# Fitting a nanobody to the cobalamin adenosyltransferase PduO

How can a binder cover greasy side chains without depriving the polar groups among them of hydrogen bonds? That is the problem at this site on PduO, a cob(I)alamin adenosyltransferase from Enterobacteriaceae, where a helix lies beside a set of strands.

Target sequence: MVVSIVDAHGTETVTWRMPDALLVSSELAPKKAWTAVAMKTATHELATTVQPGAALYGLESHLQGKVVTFGGGYPLWRDGQLIAGLGISGGSVEQDMAIAQAAMAAINVRTHQ

Starting nanobody: QVQLVESVGGLVQPGDSLRLSCAASGPNFDDYVVAWFRQVPGKEREFVSHIYSSGIAAYADSVEGRFTISRDSAKRTVYLQMNTLAPEDTAAYYCAAVNLHTLGLYEPDVYDSWGQGTLVTVSS

This is the structural model for those sequences.
């Protein structure tokens, strides 16, 4: 399991990795976080847009693998402002979503004023 | 956008319990954080509790230990169990929802959808 956070400019702030995490998860989590910020959308919402015949078909190719178009990436918003991107990789889609919610809950506590 | 309907509140005695429910309609219930806020006339809405679809919850200090929020995805309903009620808990209670990737969940102005509110009165 890998968790990655980028700032609103796509710069990696932190990546947390379990010792036995897959190498692909170490690459995917930061890319999911970056994609969420770069596209201002959850990465699972991109899946349909990049299919043959859809408006963004070819996006993955044109960006040379910088984007991820399947679930696990989330833009984080406060008062209409993009604050950060969160990327989770290493489990099923359901497991990745649950870990994402735990990470968001922790971020909300830390940033609460 | 999700639509929210609170259960009927009530008049109770100090020390009593009351359970509120918030029924959600619309798509993608599991994509939302659901929260309870309360408002005393003349004051701003006050955060009470929120819950993620995973069951992770937060509480205001004033209600922690007395109130429990829970969620039933199959029924698309969030519950607020209010125990050991005191006159200070008298308020209009509102449920609210926002997409799960929103920060600032303790502030009412970040929530997109609101119920109509339900009155809970704890006699003095």
């Amino acid at each position: 399991m890998v968790v990655s956070i980028v700032d609103a400019h796509g710069t990696e702030t932190v990546t947390w990795r379990m010792p036995d995490a897959l190498l692909v998860s170490s690459e995917l989590a930061p890319k999911k976080a970056w994609t969420a910020v770069a596209m201002k959308t959850a990465t699972h919402e991109l899946a349909t847009t990049v299919q043959p015949g859809a408006a963004l078909y070819g996006l993955e190719s044109h960006l040379q693998g910088k984007v991820v178009t399947f679930g696990g990436g989330y833009p984080l918003w406060r008062d209409g402002q993009l604050i950060a991107g969160l990327g989770i990789s290493g489990g099923s889609v359901e497991q990745d979503m649950a870990i994402a919610q735990a990470a968001m809950a922790a971020i909300n506590v830390r940033t609460h004023q | 956008q999700v639509q929210l309907v609170e259960s009927v509140g009530g008049l109770v005695q100090p020390g009593d319990s009351l359970r509120l429910s918030c029924a959600a309609s619309g798509p993608n219930f599991d994509d939302y954080v659901v929260a309870w806020f309360r408002q005393v006339p003349g004051k701003e809405r006050e955060f009470v509790s929120h819950i993620y679809s995973s069951g992770i919850a937060a509480y205001a200090d004033s209600v922690e230990g007395r109130f429990t929020i829970s969620r039933d995805s199959a029924k698309r309903t969030v519950y607020l169990q209010m125990n050991t009620l005191a006159p200070e808990d008298t308020a209009a209670y509102y449920c609210a929802a926002v997409n799960l990737h929103t920060l600032g969940l303790y502030e009412p102005d970040v929530y997109d959808s609101w119920g109509q509110g339900t009155l809970v009165t704890v006699s003095s």

Numbering runs sequentially along each chain, with no antibody scheme. All structures and binding outcomes here are a computer model's predictions, not measurements.

The nanobody starts with its CDR2 loop against the helix and its CDR3 loop spanning helix and strands. Each trial alters the working design, the best so far, and its swaps are kept only if it improves on that design.

## Trial 1

In the binder's CDR2, Tyr52 lies against target Gln101, Met104 and Ala105 and hydrogen-bonds to Asn108, while Ile56 touches target Ala102. What follows from swapping tyrosine 52 to arginine and isoleucine 56 to valine?

Prediction: Computed affinity falls sharply, and no reliable pose emerges. A flexible cation may cover the helix less well than a ring, though the shorter valine could also contribute.

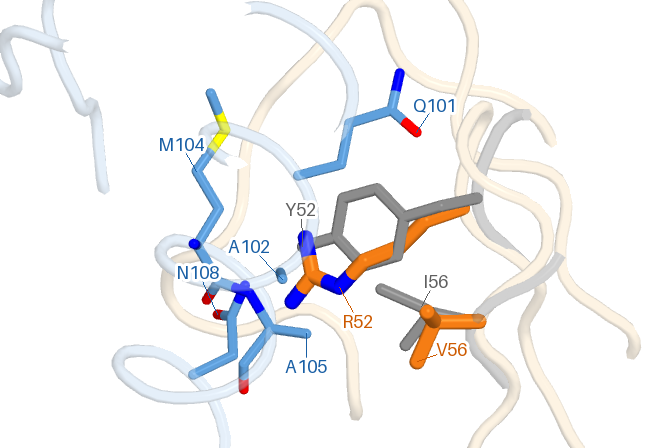
Tyrosine 52 to arginine and isoleucine 56 to valine, overlaid on the earlier pose near target Gln101, Ala102 and Met104, with old side chains gray, new ones orange and target residues blue. Here and below, any dashes link polar atoms that lie close in one sampled model; the text goes by what most predictions agree on, which may be fewer bonds.

## Trial 2

In CDR3, Thr102 grazes target Trp77 and Asn108, and Tyr106 rests on target Asn108 and His112. What about threonine 102 to valine with tyrosine 106 to phenylalanine?

Prediction: The variant is predicted to bind much more tightly and becomes the working design. Val102 remains marginal, while Phe106 keeps the old contacts and adds target Val109. Losing the hydroxyl plausibly suits that nonpolar neighbor, although neither swap is tested alone.

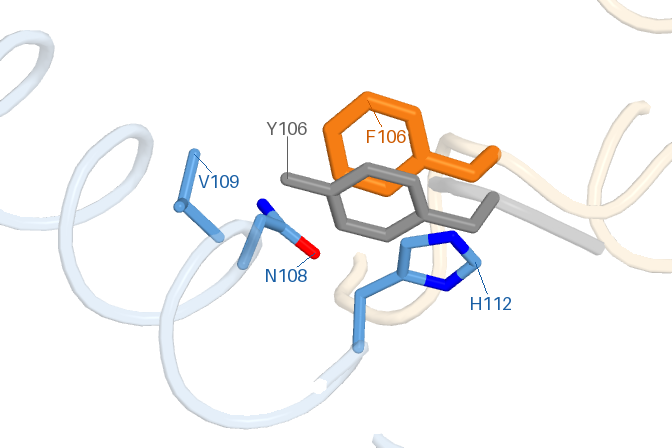
Tyrosine 106 to phenylalanine beside target Asn108, Val109 and His112.

## Trial 3

Binder Leu100 now touches target Tyr74, Gln101 and Met104. Binder His101 contacts target Tyr74, Pro75 and Trp77, hydrogen-bonding to the backbones of the last two, and Val102 is peripheral. How do leucine 100 to aspartate, histidine 101 to methionine and valine 102 to leucine fare?

Prediction: This is a far poorer predicted binder, with no dependable placement. Aspartate may be costly to strip of water beside nonpolar groups, and methionine cannot replace histidine's side-chain hydrogen bonding.

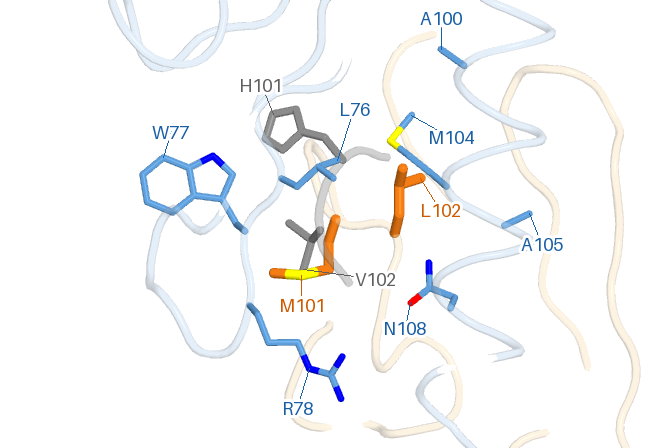
Histidine 101 to methionine and valine 102 to leucine, overlaid on the earlier pose near target Leu76, Trp77 and Met104.

## Trial 4

Binder Ile56 meets target Ala102, Leu100 lies by target Tyr74 and Met104, and Leu105 both touches target Asn108 and bonds to it through the backbone. What happens with isoleucine 56 to lysine, leucine 100 to tryptophan and leucine 105 to glutamine?

Prediction: The predicted effect is strongly negative, leaving the pose uncertain. Two nonpolar contacts turn polar and tryptophan adds bulk, any of which could be responsible.

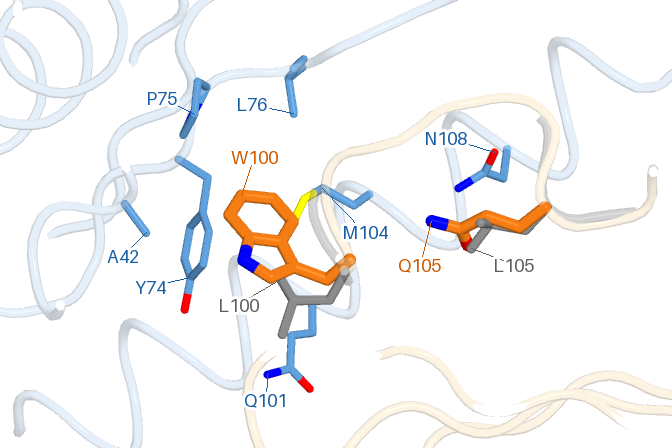
Leucine 100 to tryptophan and leucine 105 to glutamine, overlaid on the earlier pose near target Tyr74, Met104 and Asn108.

## Trial 5

Asp31, in CDR1, hydrogen-bonds to target His44 but sits near the like charge of Glu45. Binder Leu100 and Leu105 touch target Met104 and Asn108, respectively. What comes of aspartate 31 to arginine, leucine 100 to aspartate and leucine 105 to isoleucine?

Prediction: The model scores this far below the working design and cannot place it reliably. Any relief of charge repulsion may be outweighed by aspartate at 100 or the altered branching at 105.

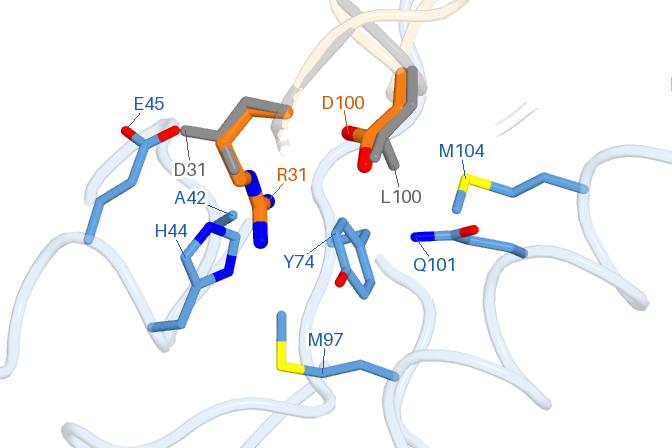
Leucine 100 to aspartate and aspartate 31 to arginine, overlaid on the earlier pose near target His44, Glu45 and Tyr74.

## Trial 6

Binder His101 and Leu103 both pair backbones with target Trp77, and Leu103 touches target Arg78 and Ile107. Binder Phe106 covers target Asn108, Val109 and His112. What is the effect of histidine 101 to asparagine, leucine 103 to valine and phenylalanine 106 to leucine?

Prediction: Modelled binding is much weaker, without a credible pose. All three side chains shrink, probably leaving too little surface against the target.

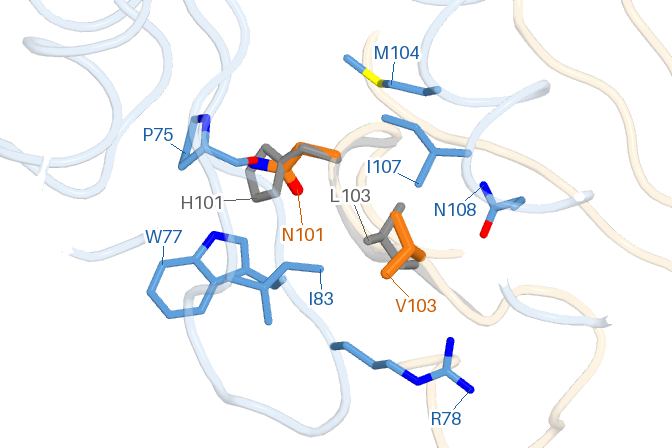
Leucine 103 to valine and histidine 101 to asparagine near target Pro75, Trp77 and Ile107.

## Trial 7

Binder Leu100 reaches target Tyr74, Gln101 and Met104, while Phe106 lies over target Asn108, Val109 and His112. How does the complex respond to leucine 100 to isoleucine and phenylalanine 106 to asparagine?

Prediction: Predicted affinity drops steeply. Ile100 retains only target Met104, and Asn106 only His112, though it adds a hydrogen bond there. Binder Tyr52 and His101 also lose their bonds to the backbones of target Ala105 and Pro75. The new polar contact apparently cannot repay these losses.

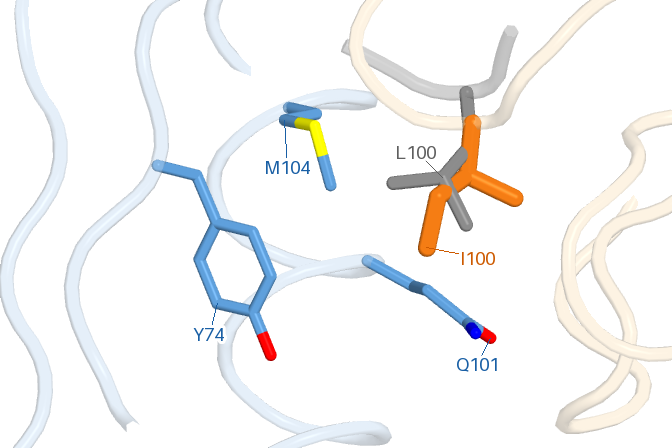
Leucine 100 to isoleucine beside target Tyr74, Gln101 and Met104.

## Trial 8

Binder Tyr52 covers the helix and bonds to target Ala105 and Asn108, whereas Val102 only brushes target Trp77 and Asn108. What do tyrosine 52 to valine and valine 102 to leucine do?

Prediction: Binding is predicted to weaken greatly, and the pose is unresolved. Valine is probably too short to cover the same stretch of helix, though leucine's part is unknown.

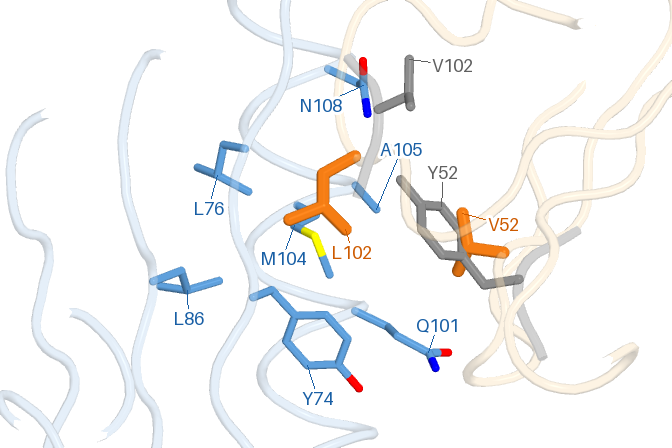
Tyrosine 52 to valine and valine 102 to leucine, overlaid on the earlier pose near target Leu76, Met104 and Ala105.

## Trial 9

Binder Ser53 hydrogen-bonds to target Gln101, Ile56 touches target Ala102, and Leu100 meets target Tyr74, Gln101 and Met104. Where do serine 53 to aspartate, isoleucine 56 to proline and leucine 100 to alanine lead?

Prediction: The result scores well below the working design, with no trustworthy modelled pose. Added charge and a constrained backbone may disturb CDR2, while alanine offers less contact surface.

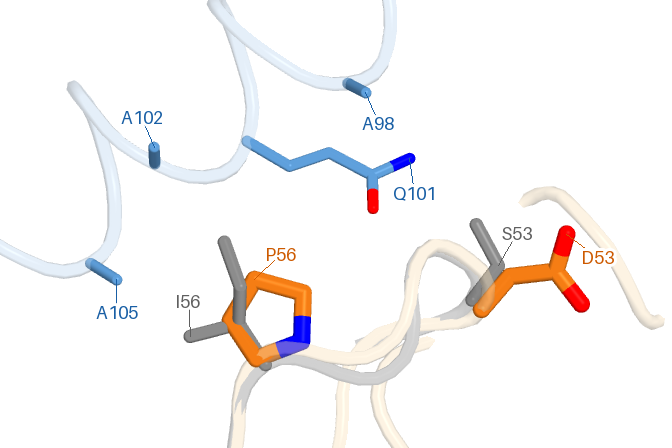
Isoleucine 56 to proline and serine 53 to aspartate, overlaid on the earlier pose near target Gln101 and Ala102.

## Trial 10

Binder Ser53 bonds to target Gln101, Val102 skims target Trp77, and Leu105 leans on target Asn108. What results from serine 53 to glutamine, valine 102 to leucine and leucine 105 to serine?

Prediction: A large negative effect is predicted, and no convincing pose appears. Glutamine may be too long for serine's bond, and serine at 105 offers little packing. Leucine at 102 keeps appearing in weaker variants, but never alone.

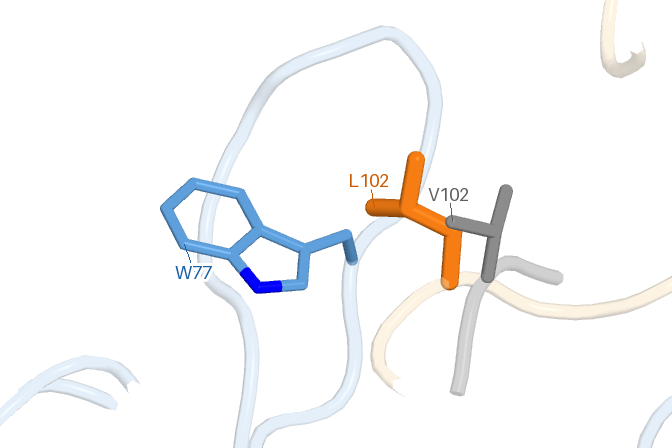
Valine 102 to leucine, overlaid on the earlier pose beside target Trp77.

## Trial 11

Binder Gly104 bonds through its backbone to target Asn108, while Ile56 and Leu100 touch target Ala102 and Met104, respectively. What about isoleucine 56 to methionine, leucine 100 to isoleucine and glycine 104 to alanine?

Prediction: Despite the conservative chemistry, expected affinity falls a long way, and placement is uncertain. Even a methyl group might crowd the loop at 104, though isoleucine at 100 is also suspect after trial 7.

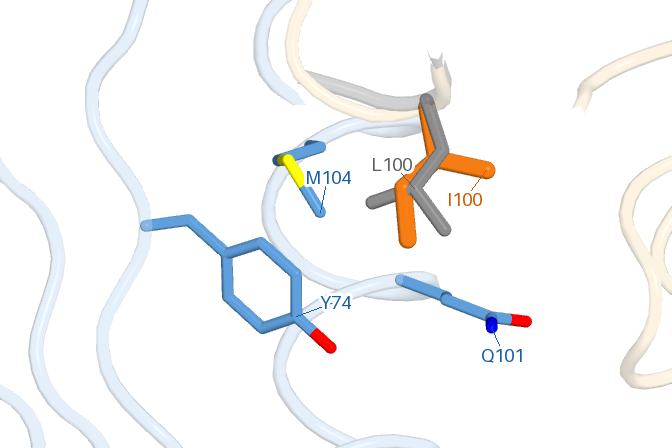
Leucine 100 to isoleucine near target Tyr74, Gln101 and Met104.

## Trial 12

Binder Tyr52 and Gly104 both hydrogen-bond to target Asn108, and the tyrosine also lies along the helix. How do tyrosine 52 to methionine and glycine 104 to serine compare?

Prediction: They give a much poorer predicted binder with no settled pose. Methionine lacks a flat face, and serine may restrict a backbone shape that glycine allows.

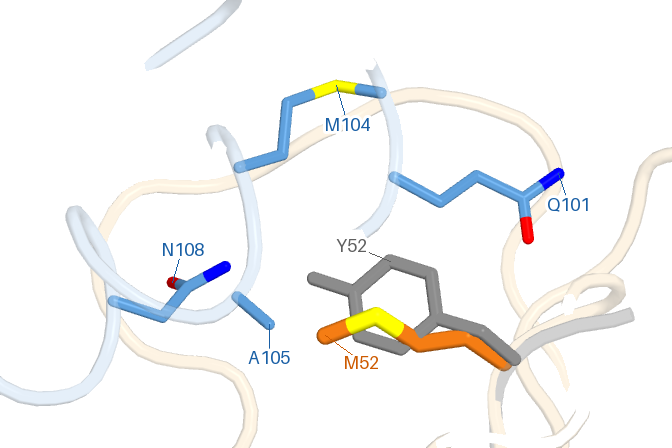
Tyrosine 52 to methionine, overlaid on the earlier pose near target Gln101, Met104 and Ala105.

## Trial 13

Binder Tyr52 rests on target Gln101, Met104 and Ala105, and Leu103 on target Arg78 and Ile107. What happens with tyrosine 52 to leucine and leucine 103 to alanine?

Prediction: Computed binding weakens markedly, and the model finds no firm pose. Alanine could still pair backbones with target Trp77, so lost side-chain packing at either position is the likelier cause.

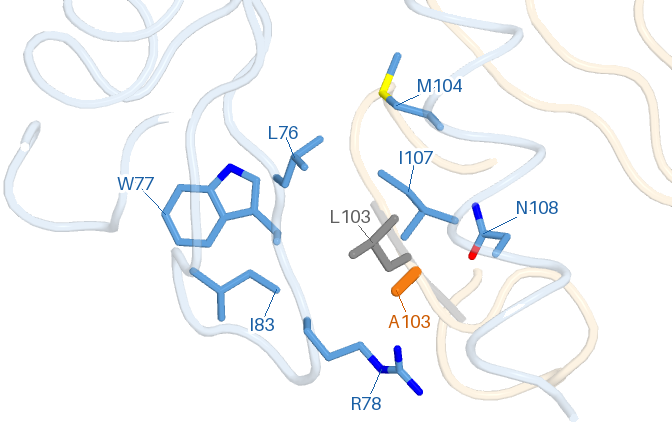
Leucine 103 to alanine, overlaid on the earlier pose near target Leu76, Ile83 and Ile107.

## Trial 14

Along the helix, binder Tyr52 covers target Met104 and Ala105, Ser53 bonds to target Gln101, and Leu105 touches target Asn108. What follows from tyrosine 52 to glutamine, serine 53 to glycine and leucine 105 to isoleucine?

Prediction: Predicted affinity is far lower, and the pose is in doubt. Glutamine can hydrogen-bond but probably cannot match a ring's packing, and glycine may loosen CDR2.

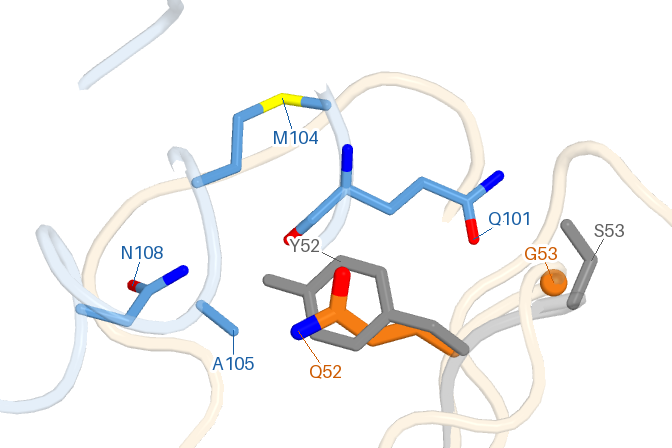
Tyrosine 52 to glutamine and serine 53 to glycine, overlaid on the earlier pose near target Gln101, Met104 and Asn108.

## Trial 15

Binder Ser53 bonds to target Gln101, Asn99 grazes target Glu45, and Leu100 contacts target Tyr74, Gln101 and Met104. What do serine 53 to alanine, asparagine 99 to aspartate and leucine 100 to proline bring?

Prediction: The predicted effect is heavily negative. Ala53 holds target Gln101 through its backbone, but Asp99 puts negative charge near target Glu45, and Pro100 makes only glancing contact. Binder Tyr52 also loses its hydrogen bonds. Repulsion and a distorted CDR3 could both contribute.

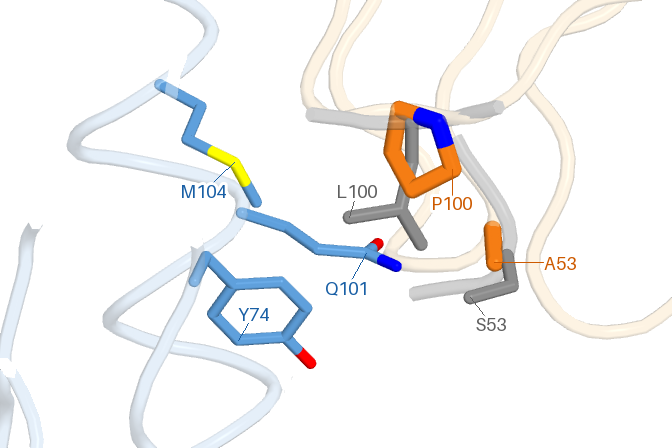
Leucine 100 to proline and serine 53 to alanine near target Tyr74, Gln101 and Met104.

## Trial 16

Binder Ala57 has no lasting target contact, His101 lies along target Tyr74, Pro75 and Trp77, and Val102 brushes target Trp77 and Asn108. How do alanine 57 to serine, histidine 101 to phenylalanine and valine 102 to threonine fare?

Prediction: Predicted affinity rises, and this becomes the working design. Phe101 gives up the bond to target Pro75 but keeps the Trp77 backbone pairing and nestles among target Tyr74, Leu76, Leu86, Met97, Ala100 and Met104. The restored Thr102 bonds through its backbone to target Asn108, and Ser57 makes no steady contact.

Filling a hydrophobic pocket is the likeliest explanation, though the swaps are not separated. The gain comes despite binder Tyr52 and Asp31 losing their bonds to target Asn108 and His44.

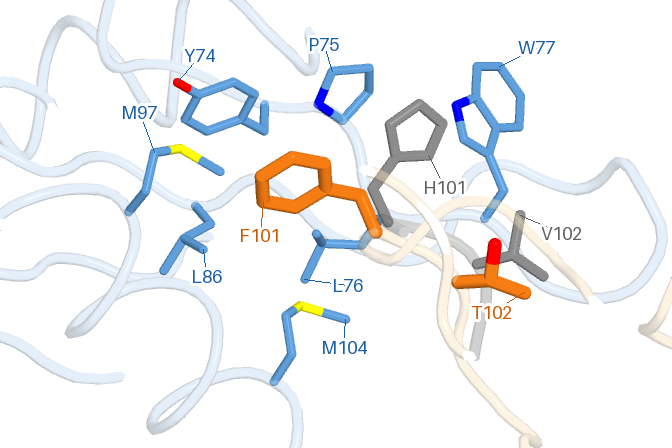
Histidine 101 to phenylalanine and valine 102 to threonine near target Tyr74, Leu76, Trp77, Leu86, Met97 and Met104.

## Trial 17

Binder Ser53 still bonds to target Gln101, while Glu107 in CDR3 lightly touches target Arg78. What comes of serine 53 to proline and glutamate 107 to lysine?

Prediction: The variant is predicted to bind far more weakly. Pro53 touches target Gln101 without a hydrogen bond, Lys107 brings positive charge near target Arg78, and binder Phe101 loses touch with target Leu86. The missing bond and the repulsion are both plausible costs.

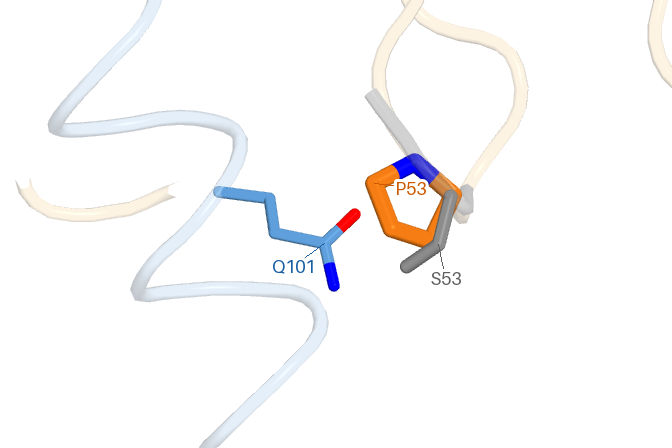
Serine 53 to proline beside target Gln101.

## Trial 18

Binder Tyr52 lies on the helix and bonds to the backbone of target Ala105. Leu100 now touches just target Gln101, and Val110 skims target Arg78 and Asp79. What about tyrosine 52 to phenylalanine, leucine 100 to lysine and valine 110 to alanine?

Prediction: Modelled affinity is essentially unchanged, so the working design stays. Phe52 preserves the packing without the hydrogen bond, suggesting that the ring matters more than the hydroxyl. Lys100 touches target Met97 and Gln101, perhaps through its long hydrocarbon stem, and Ala110 has no steady contact.

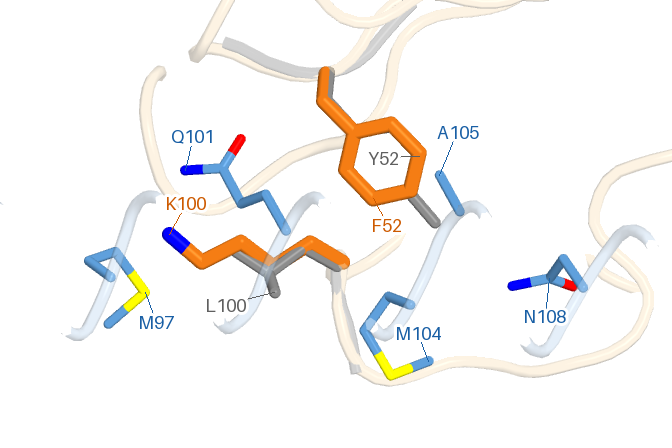
Tyrosine 52 to phenylalanine and leucine 100 to lysine near target Met97, Gln101, Met104 and Ala105.

## What this target wants

The best design comes from trial 16, has a confidently modelled interface and is predicted to bind far more tightly than the start. Its net swaps are alanine 57 to serine, histidine 101 to phenylalanine and tyrosine 106 to phenylalanine.

Final sequence: QVQLVESVGGLVQPGDSLRLSCAASGPNFDDYVVAWFRQVPGKEREFVSHIYSSGISAYADSVEGRFTISRDSAKRTVYLQMNTLAPEDTAAYYCAAVNLFTLGLFEPDVYDSWGQGTLVTVSS

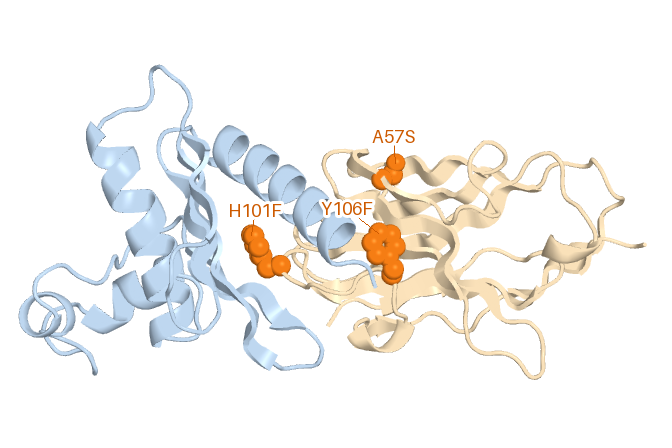
The whole final complex, with the target pale blue, the binder pale orange and side chains that differ from the start as orange spheres.

The predictions favor an aromatic ring at binder position 52 against the helix, phenylalanine at 101 in the pocket between helix and strands, and phenylalanine at 106 by target Val109 and His112. They also favor keeping binder Leu103 against target Leu76, Ile83, Met104 and Ile107, and binder Ile56 on target Ala102.

Hydrogen bonds complete the modelled interface. Binder Ser53 and Ser54 engage target Gln101, the backbones of binder Phe101 and Leu103 pair with target Trp77, and those of binder Thr102, Gly104 and Leu105 hold target Asn108. Binder position 100 appears to suit leucine, or lysine in the Phe101 design.

The predictions discourage nonaromatic residues at binder position 52, smaller ones at 103 or 106, any side chain at 104, proline at the contacts tested, and new like charges near target Glu45 or Arg78. Because every trial combines swaps, these position-by-position preferences remain inferences.